Side-chain swaps in an antibody Fv modelled against an ArsR/SmtB metalloregulator

The starting design is an antibody Fv that sits with both chains against an ArsR/SmtB family metalloregulatory transcription factor from Hyphomicrobiales.

Target sequence: MQMIFEALSSPVRRKILAYVAHHEMNAGDIAARFDMSKPSISQHLQLLEHAGLVASEKRGKFVYYKQVPDTLASTLTGFVQDVCPIGGPIRRESAELARKAKAGEADKPAE

Starting design: VH: QVQLVETGGGLVQPGGSLRLSCEASEITFSNQPLTWVRQAPGKGLEWVSLIFADGLARLSDSLKGRFTVSRDNSKNTMNLEMNSLRAGDTAVYYCARGISYSGASLDVWGQGTTVTVSS VL: AIQLTQSPSSLSASVGDRVTITCQATHDVEHDLNWYQQKPGKAPKLLIYDADDLHTGVPSRFSGSGFGTTFTFTISSLQPEDIATYFCHQYYYKDPIFGPGTKVEIK

This is the structural model for those sequences.
């Protein structure tokens, strides 16, 4: 989790994630959309890959990147559930949470 | 067989303005970036600008502030607005499209339109 | 900023000769280099992209090679229709630039 939040701290890396959400792109394709050189973009891609947010595959002379499915969503959902317990269930979960270990697992909707 | 056609070239006085257009003749611009490249008489090629399908634009550092690039995907057109023109802007202006989404390897070129800046 | 040079600046050769043109970059551009042909009064035409990939429809007598800072463009057997100026073009760094060109003539 720490590495993912560090990776997400950069506006550049967040925008890269958006670009590769549904399309594979090489570092040159990504760099063309920024006022940045290919080496600078490659450094950002390495940080994202180290955090597990993108995966790479070499095809011929170039390395292509895409988002790793569900990693971002599952990590952020888990974080919200850990630190924001009053969110969605607050209206259906009266004070029962503590001892009412029945109804509700955190991820089950009240209805 | 995409064809690109530039229009809008002509004779203009120093300090004047001109608007160039590039139009695709068949299908959409295929979401690829579009590029302006110019060539002064007897000189080499100079990159001018790049514009992506979503309207994000990049211009040569030496031309920022004087030139603006835009595109209208519904009309399959790209435009270059040139202001504060000077003799050094005299050139043939080409529009071009690249093989990839980077717009770097330019495989489709227009025939060019000539801009002459003289008093 | 990155600069490109080409050598020679011009050359004259006979039909059937092997012609070699060199492009030098001041900085490493990996494979991110193209070659264009421009005939007088015409738009440039892409011949080689990504250092050594032949563009569709380009005759096999044209080839490219190189990596990093030194790139070579070759015409294995010069034909009369190959009279043109040839440009290298780097796209590794922002604000891509073209080389100064090499004029090829038939003697």
């Amino acid at each position: 989790m720490q590495m993912i939040f560090e990776a997400l701290s950069s506006p550049v890396r967040r925008k890269i994630l958006a670009y590769v959400a549904h399309h594979e792109m090489n570092a040159g394709d990504i760099a063309a959309r920024f006022d940045m050189s290919k080496p600078s973009i490659s450094q950002h891609l390495q940080l994202l890959e180290h955090a597990g947010l993108v995966a790479s595959e070499k095809r011929g002379k170039f390395v292509y990147y895409k988002q790793v499915p569900d990693t971002l969503a599952s990590t952020l959902t888990g974080f919200v559930q850990d630190v924001c317990p009053i969110g969605g269930p607050i209206r259906r979960e009266s004070a029962e949470l503590a001892r009412k270990a029945k109804a509700g697992e955190a991820d089950k909707p009240a209805e | 067989q995409v064809q690109l056609v530039e229009t809008g070239g002509g004779l203009v006085q120093p300090g004047g303005s001109l608007r160039l257009s590039c139009e695709a003749s068949e299908i959409t611009f295929s979401n690829q970036p579009l590029t302006w490249v110019r060539q002064a008489p007897g000189k080499g090629l100079e990159w001018v600008s790049l514009i992506f399908a979503d309207g994000l634009a990049r211009l040569s550092d030496s031309l920022k502030g004087r030139f603006t690039v835009s595109r209208d995907n519904s009309k399959n057109t790209m435009n270059l607005e040139m202001n504060s023109l000077r003799a050094g802007d005299t050139a043939v202006y080409y529009c071009a499209r690249g093989i990839s989404y980077s717009g770097a390897s330019l495989d489709v070129w227009g025939q060019g339109t000539t801009v002459t800046v003289s008093s | 900023a990155i600069q490109l040079t080409q050598s020679p600046s011009s050359l004259s050769a006979s039909v059937g000769d092997r012609v070699t043109i060199t492009c030098q970059a001041t900085h490493d551009v990996e494979h991110d280099l193209n070659w264009y042909q421009q005939k007088p009064g015409k738009a440039p035409k892409l011949l080689i992209y990504d250092a050594d990939d032949l563009h569709t429809g380009v005759p096999s007598r044209f080839s490219g090679s190189g990596f990093g800072t030194t790139f070579t463009f070759t015409i294995s057997s010069l034909q009369p229709e190959d009279i043109a100026t040839y440009f290298c073009h780097q796209y590794y760094y922002k604000d891509p630039i073209f080389g100064p060109g090499t004029k090829v003539e038939i003697k």

Residues are numbered sequentially along each chain, not by an antibody scheme. All structures and outcomes here are computed by comparing predicted complexes, and none is measured.

On the heavy side, CDR-H2 covers a target helix. Heavy Phe52 rests on Ala32 and Arg33, heavy Leu56 and Asp54 meet Arg33 by packing and a salt bridge respectively, and heavy Arg58 hydrogen-bonds to the Ala32 backbone. The light chain is more electrostatic. Its Glu30 and Asp32 pair with target Lys38, its Asp52 and Asp53 with target Lys61, and its Lys94 with target Asp35. Light His31 and Asp50 lie by target Lys61 and Phe62, and light Tyr92 covers target Lys38 and Pro39. Each mutant is made from the running best and judged against it.

With light Y92S, in CDR-L3, the modelled interface improves. The tyrosine's packing against target Lys38 and Pro39 gives way to a hydrogen bond between the main chains of Ser92 and Lys38. Heavy Tyr101 also picks up target Met25 and Arg33. Removing the ring probably lets the loop settle closer to the helix. This becomes the running best.

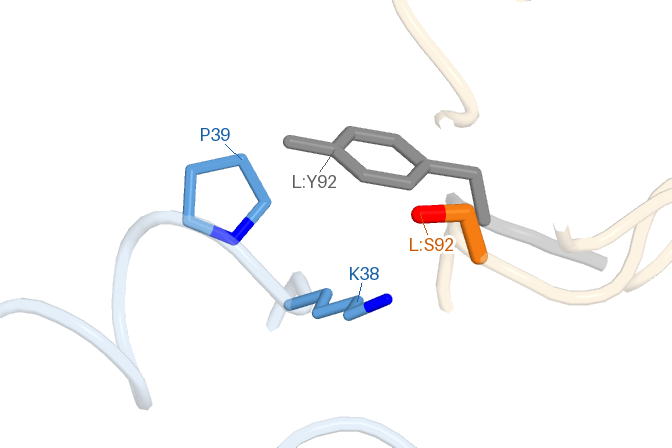
Light Y92S beside target Lys38 and Pro39, with the old side chain in gray, the new one in orange and target residues in blue. These views use one predicted model apiece and draw its polar contacts as dashes; a bond that most other predictions lack is treated as absent in the text.

Light H31Y, in CDR-L1, ranks higher. Both histidine and tyrosine lie against target Lys61 and Phe62, so the partners are unchanged. The larger ring may simply cover more of the lysine's aliphatic stem and the neighbouring phenyl ring. Tyr31 is carried forward along with Ser92.

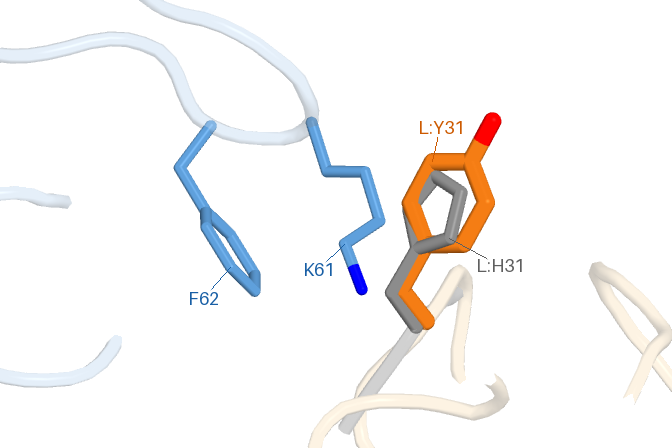
Light H31Y with target Lys61 and Phe62.

Heavy Q32Y, in CDR-H1, ranks lower. Neither side chain keeps a hold on the target, but in the mutant heavy Tyr101 loses its contacts with target Asp29 and Arg33. That suggests an indirect effect, with the new ring disturbing CDR-H3. The glutamine stays.

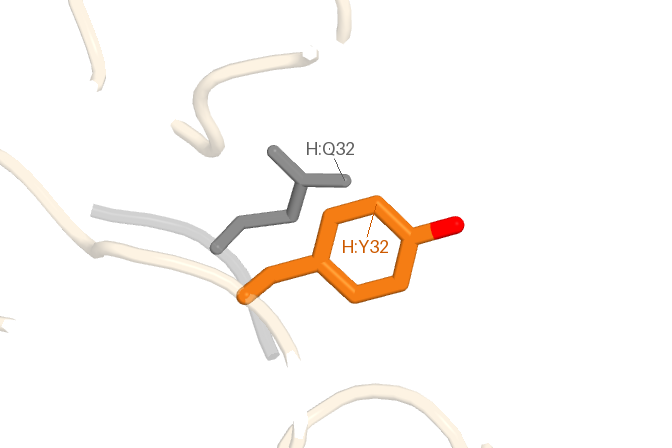
Heavy Q32Y, with no target residue near enough to be drawn.

The modelled interface deteriorates sharply with light D32S. This CDR-L1 aspartate forms a salt bridge with target Lys38, whereas serine only grazes Lys38 and Phe62. A short, neutral hydroxyl is apparently a poor substitute for the carboxylate, even with light Glu30 available to the same lysine.

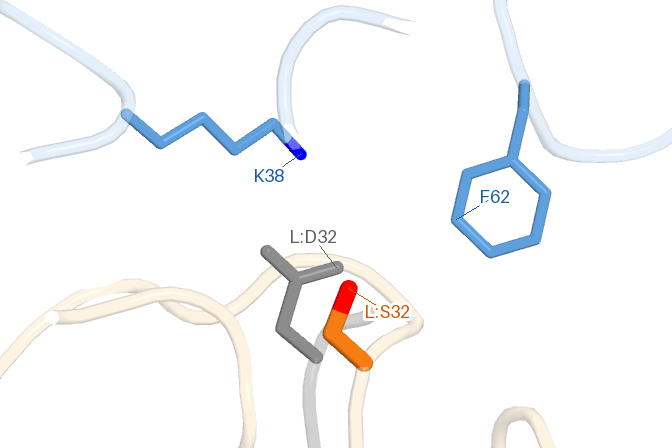
Light D32S with target Lys38 and Phe62.

Light Y31I ranks below the running best. Isoleucine still reaches target Lys61 and Phe62, so hydrophobic contact alone seems insufficient. A branched side chain presumably fits this patch less well than a flat ring.

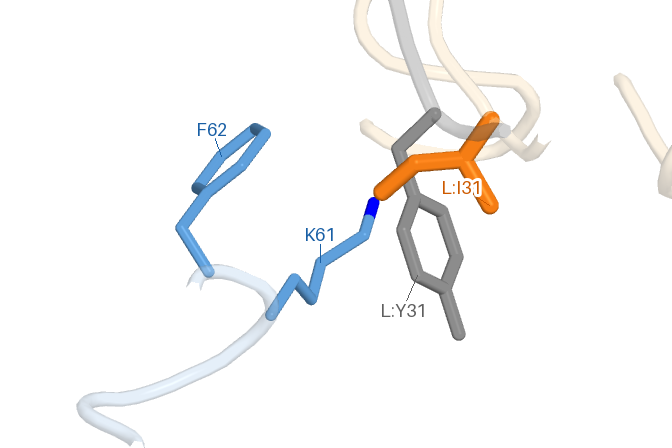
Light Y31I next to target Lys61 and Phe62.

At the same position, light Y31N ranks far lower. Asparagine also touches both target residues, so the identity of the partners cannot explain the gap. Being small and polar, it probably buries little of either. Taken together, the variants at light 31 suggest a preference for a broad aromatic face, and the tyrosine is kept.

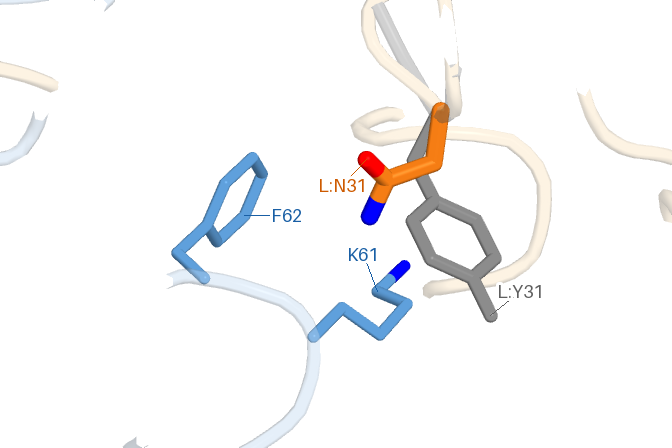
Light Y31N alongside target Lys61 and Phe62.

Heavy Y101L/S105I, a pair of swaps in CDR-H3, improves the modelled interface. Tyr101 lay across target Met25, Asp29 and Arg33 and hydrogen-bonded to Arg33. Leucine gives up Met25, stays against Asp29 and bonds to Arg33 through its own backbone. Next door, the heavy Ser102 backbone gains a hydrogen bond to Asp29, while heavy Asp54 loses its salt bridge to Arg33.

Position 105 makes no lasting target contact as serine or isoleucine, though it could influence the shape of the loop. The loop appears to have reseated with its main chain against the helix, but the credit cannot be divided between the swaps. Both enter the running best.

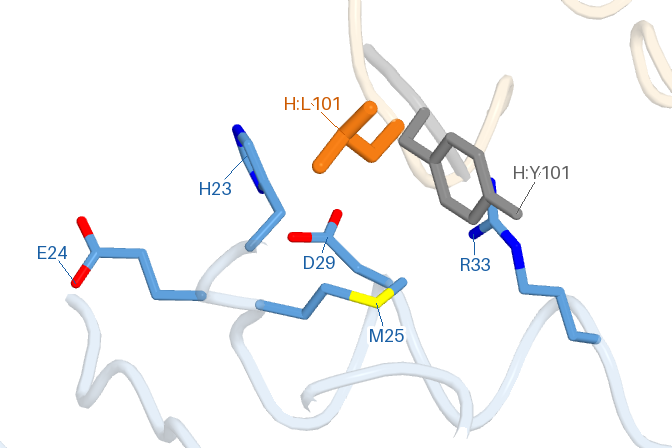
Heavy Y101L with target His23, Glu24, Met25, Asp29 and Arg33.

Heavy S102R ranks much lower. Locally the arginine looks productive: in place of the backbone bond to target Asp29, it forms a salt bridge there, hydrogen-bonds to Asn26 and the Gly28 backbone, and lies along the helix as far as Ala32. But it also brings positive charge close to target Lys38.

Heavy Arg58 gains a bond to the Ala32 backbone but leaves Phe34, heavy Lys64 loses its salt bridge to Asp35, and the light Ser92 bond to Lys38 disappears. Bulk and repulsion probably shift the whole pose, at a cost that the new contacts do not repay.

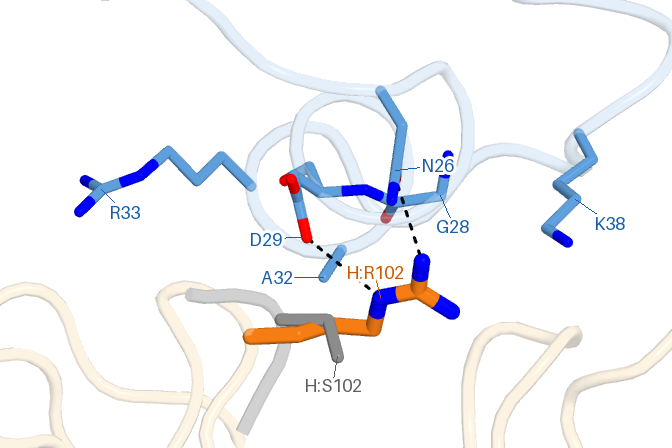
Heavy S102R among target Asn26, Gly28, Asp29, Ala32, Arg33 and Lys38.

For heavy R58Y/light Y91T, the modelled interface deteriorates. Tyrosine at this CDR-H2 position keeps the arginine's hydrogen bond to the target Arg33 backbone and its contact with Phe34 and Asp35, but cannot form the salt bridge to Asp35. In CDR-L3, light Tyr91 only brushed target Phe62, and threonine has no consistent partner. Heavy Leu101 and Ser102 lose their backbone bonds as heavy Asp54 returns to Arg33. The missing charge is a plausible cause, though either swap could be responsible.

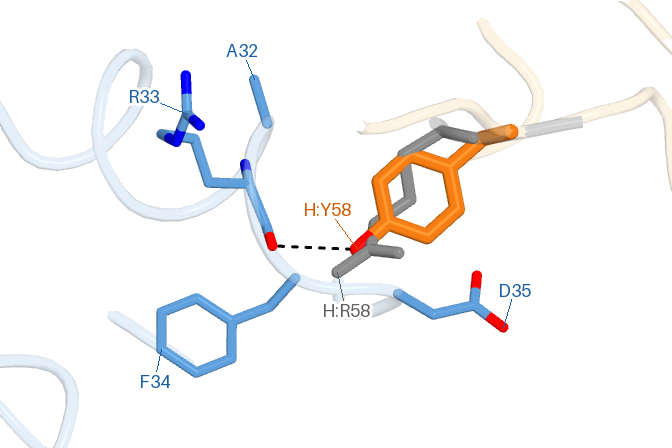
Heavy R58Y with target Ala32, Arg33, Phe34 and Asp35.

Heavy S102Q ranks lower than the running best. Glutamine leans on target Gly28 and hydrogen-bonds to Asp29, but the backbone bonds from heavy 101 and 102 are gone, and heavy Asp54 again takes up Arg33. Even without a charge, a longer side chain seems to unseat the loop.

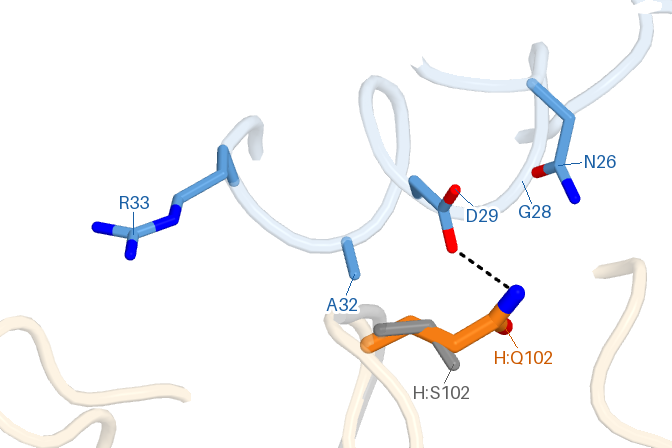
Heavy S102Q with target Asn26, Gly28, Asp29, Ala32 and Arg33.

Light D50P, in CDR-L2, brings a large deterioration in the modelled interface. Asp50 touches target Phe62 and hydrogen-bonds through its backbone to Lys61. Proline touches both but loses the bond, perhaps because its ring constrains the main chain, and it removes an acid near the lysine. Target Arg33 once more trades the heavy Leu101 backbone for heavy Asp54.

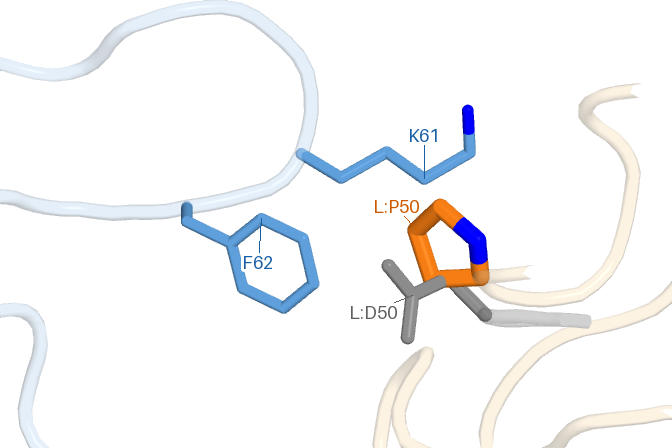
Light D50P against target Lys61 and Phe62.

Heavy S102A/light D50F ranks far below the running best. The original residues made backbone bonds to target Asp29 and Lys61, respectively, but the mutant's placement is too uncertain to say what replaces them. The damage cannot be assigned to either swap, and alanine alone at heavy 102 remains untested.

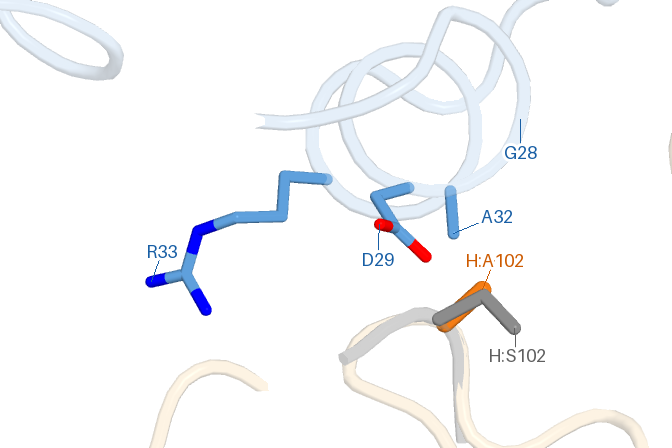
Heavy S102A with target Gly28, Asp29, Ala32 and Arg33.

With heavy L101Y/light K94R, the modelled interface deteriorates markedly. The restored tyrosine lies against target Met25 and Asp29 but lacks leucine's backbone bond to Arg33, which pairs with heavy Asp54 instead. Arginine at light 94, in CDR-L3, preserves the salt bridge to target Asp35 but not the lysine's packing against it. The result is consistent with leucine being useful at 101, although the second swap prevents a clean test.

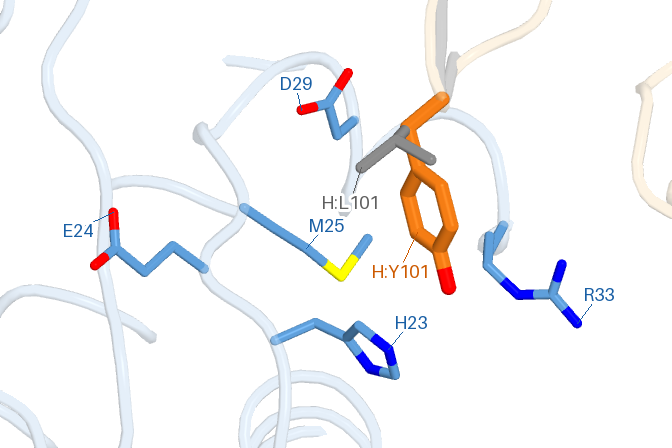
Heavy L101Y with target His23, Glu24, Met25, Asp29 and Arg33.

Heavy S102E ranks much lower. The backbone bond to target Asp29 is lost and a carboxylate now sits close to that aspartate, where repulsion is likely. Arginine, glutamine and glutamate all trail serine, so size looks like the shared problem, with either charge making it worse.

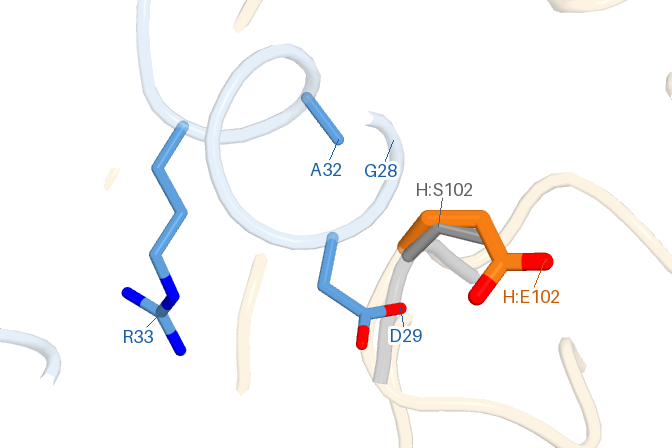
Heavy S102E near target Gly28, Asp29, Ala32 and Arg33.

Heavy F52Y, in CDR-H2, causes a steep deterioration in the modelled interface. The ring still rests on target Ala32 and Arg33, and even adds a hydrogen bond to the Ala32 backbone. The contacts do not explain the drop, though a hydroxyl may be costly to bury in a snug site.

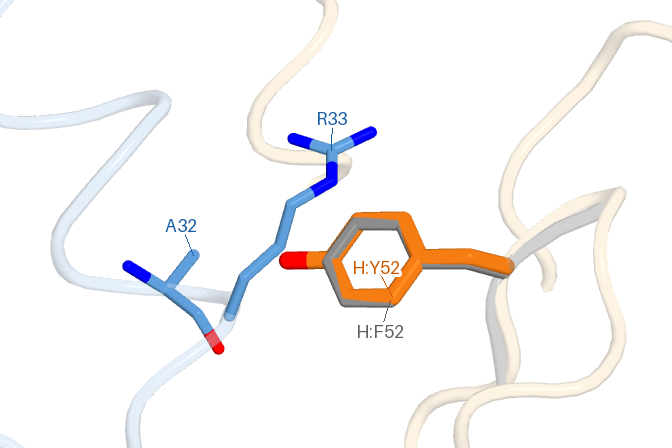
Heavy F52Y with target Ala32 and Arg33.

Light Y49P, a framework swap, leaves the ranking about level. The tyrosine only skims target Lys61 and proline makes no persistent contact, so there seems to be little at the interface to lose. The running best keeps its tyrosine.

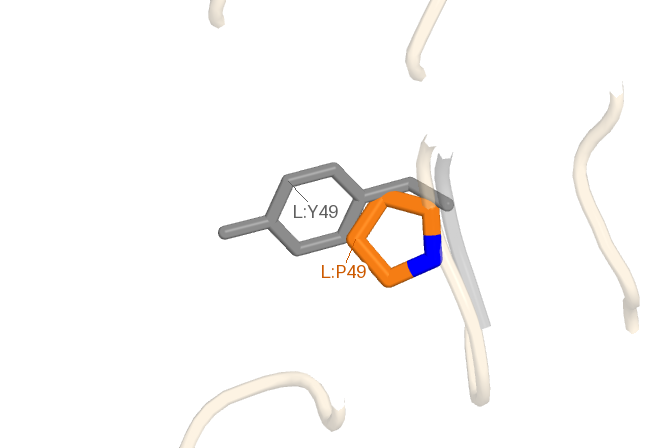
Light Y49P, with no target residue within drawing range.

Heavy F52S ranks far lower. Serine leaves target Ala32 and hardly reaches Arg33. The heavy Leu101 bond to Arg33 goes too, and neither the returning heavy Asp54 salt bridge nor a new backbone bond from light Lys94 to target Ser37 compensates. Given the tyrosine result, this site appears to need a ring, and a wholly nonpolar one.

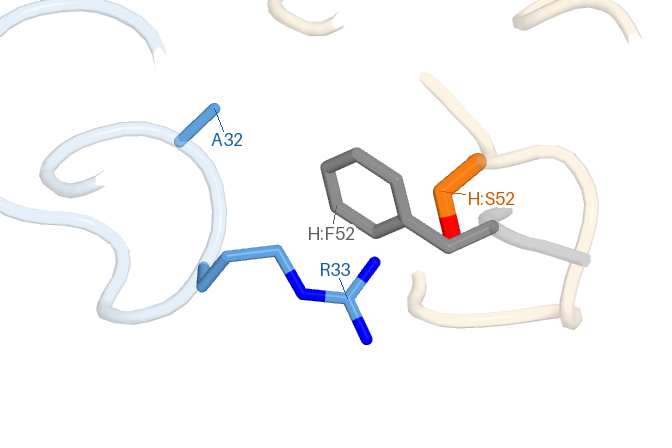
Heavy F52S beside target Ala32 and Arg33.

The best design overall carries light H31Y/Y92S and heavy Y101L/S105I. It ranks far higher than the start, although its predicted interface is only moderately confident.

Final design: VH: QVQLVETGGGLVQPGGSLRLSCEASEITFSNQPLTWVRQAPGKGLEWVSLIFADGLARLSDSLKGRFTVSRDNSKNTMNLEMNSLRAGDTAVYYCARGISLSGAILDVWGQGTTVTVSS VL: AIQLTQSPSSLSASVGDRVTITCQATHDVEYDLNWYQQKPGKAPKLLIYDADDLHTGVPSRFSGSGFGTTFTFTISSLQPEDIATYFCHQYSYKDPIFGPGTKVEIK

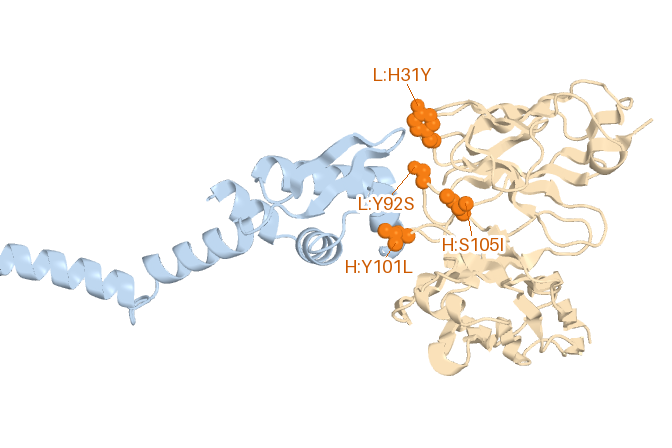
The whole final complex, with the target in pale blue, the binder in pale orange and side chains that differ from the start as orange spheres.

For the target helix bearing Asp29, Ala32 and Arg33, the predictions favor phenylalanine at heavy 52 and a CDR-H3 that bonds through its backbone, with leucine at 101, accompanied by Ile105, and a small serine at 102. Target Asp35 is met by basic side chains: heavy Arg58, heavy Lys64 and light Lys94. Target Lys38 wants acid, notably light Asp32 alongside Glu30, and a small residue at light 92 that lets the main chains meet. At target Lys61 and Phe62, the predictions favor tyrosine at light 31 and aspartate at light 50, with light Asp52 and Asp53 pairing with the lysine.

They disfavor long or charged side chains at heavy 102, tyrosine or serine at heavy 52, added bulk at heavy 32, loss of the acid at light 32, isoleucine or asparagine at light 31, and proline at light 50. An extra hydrogen bond or salt bridge is no guarantee of better predicted binding, especially when it displaces the backbone contacts already in place.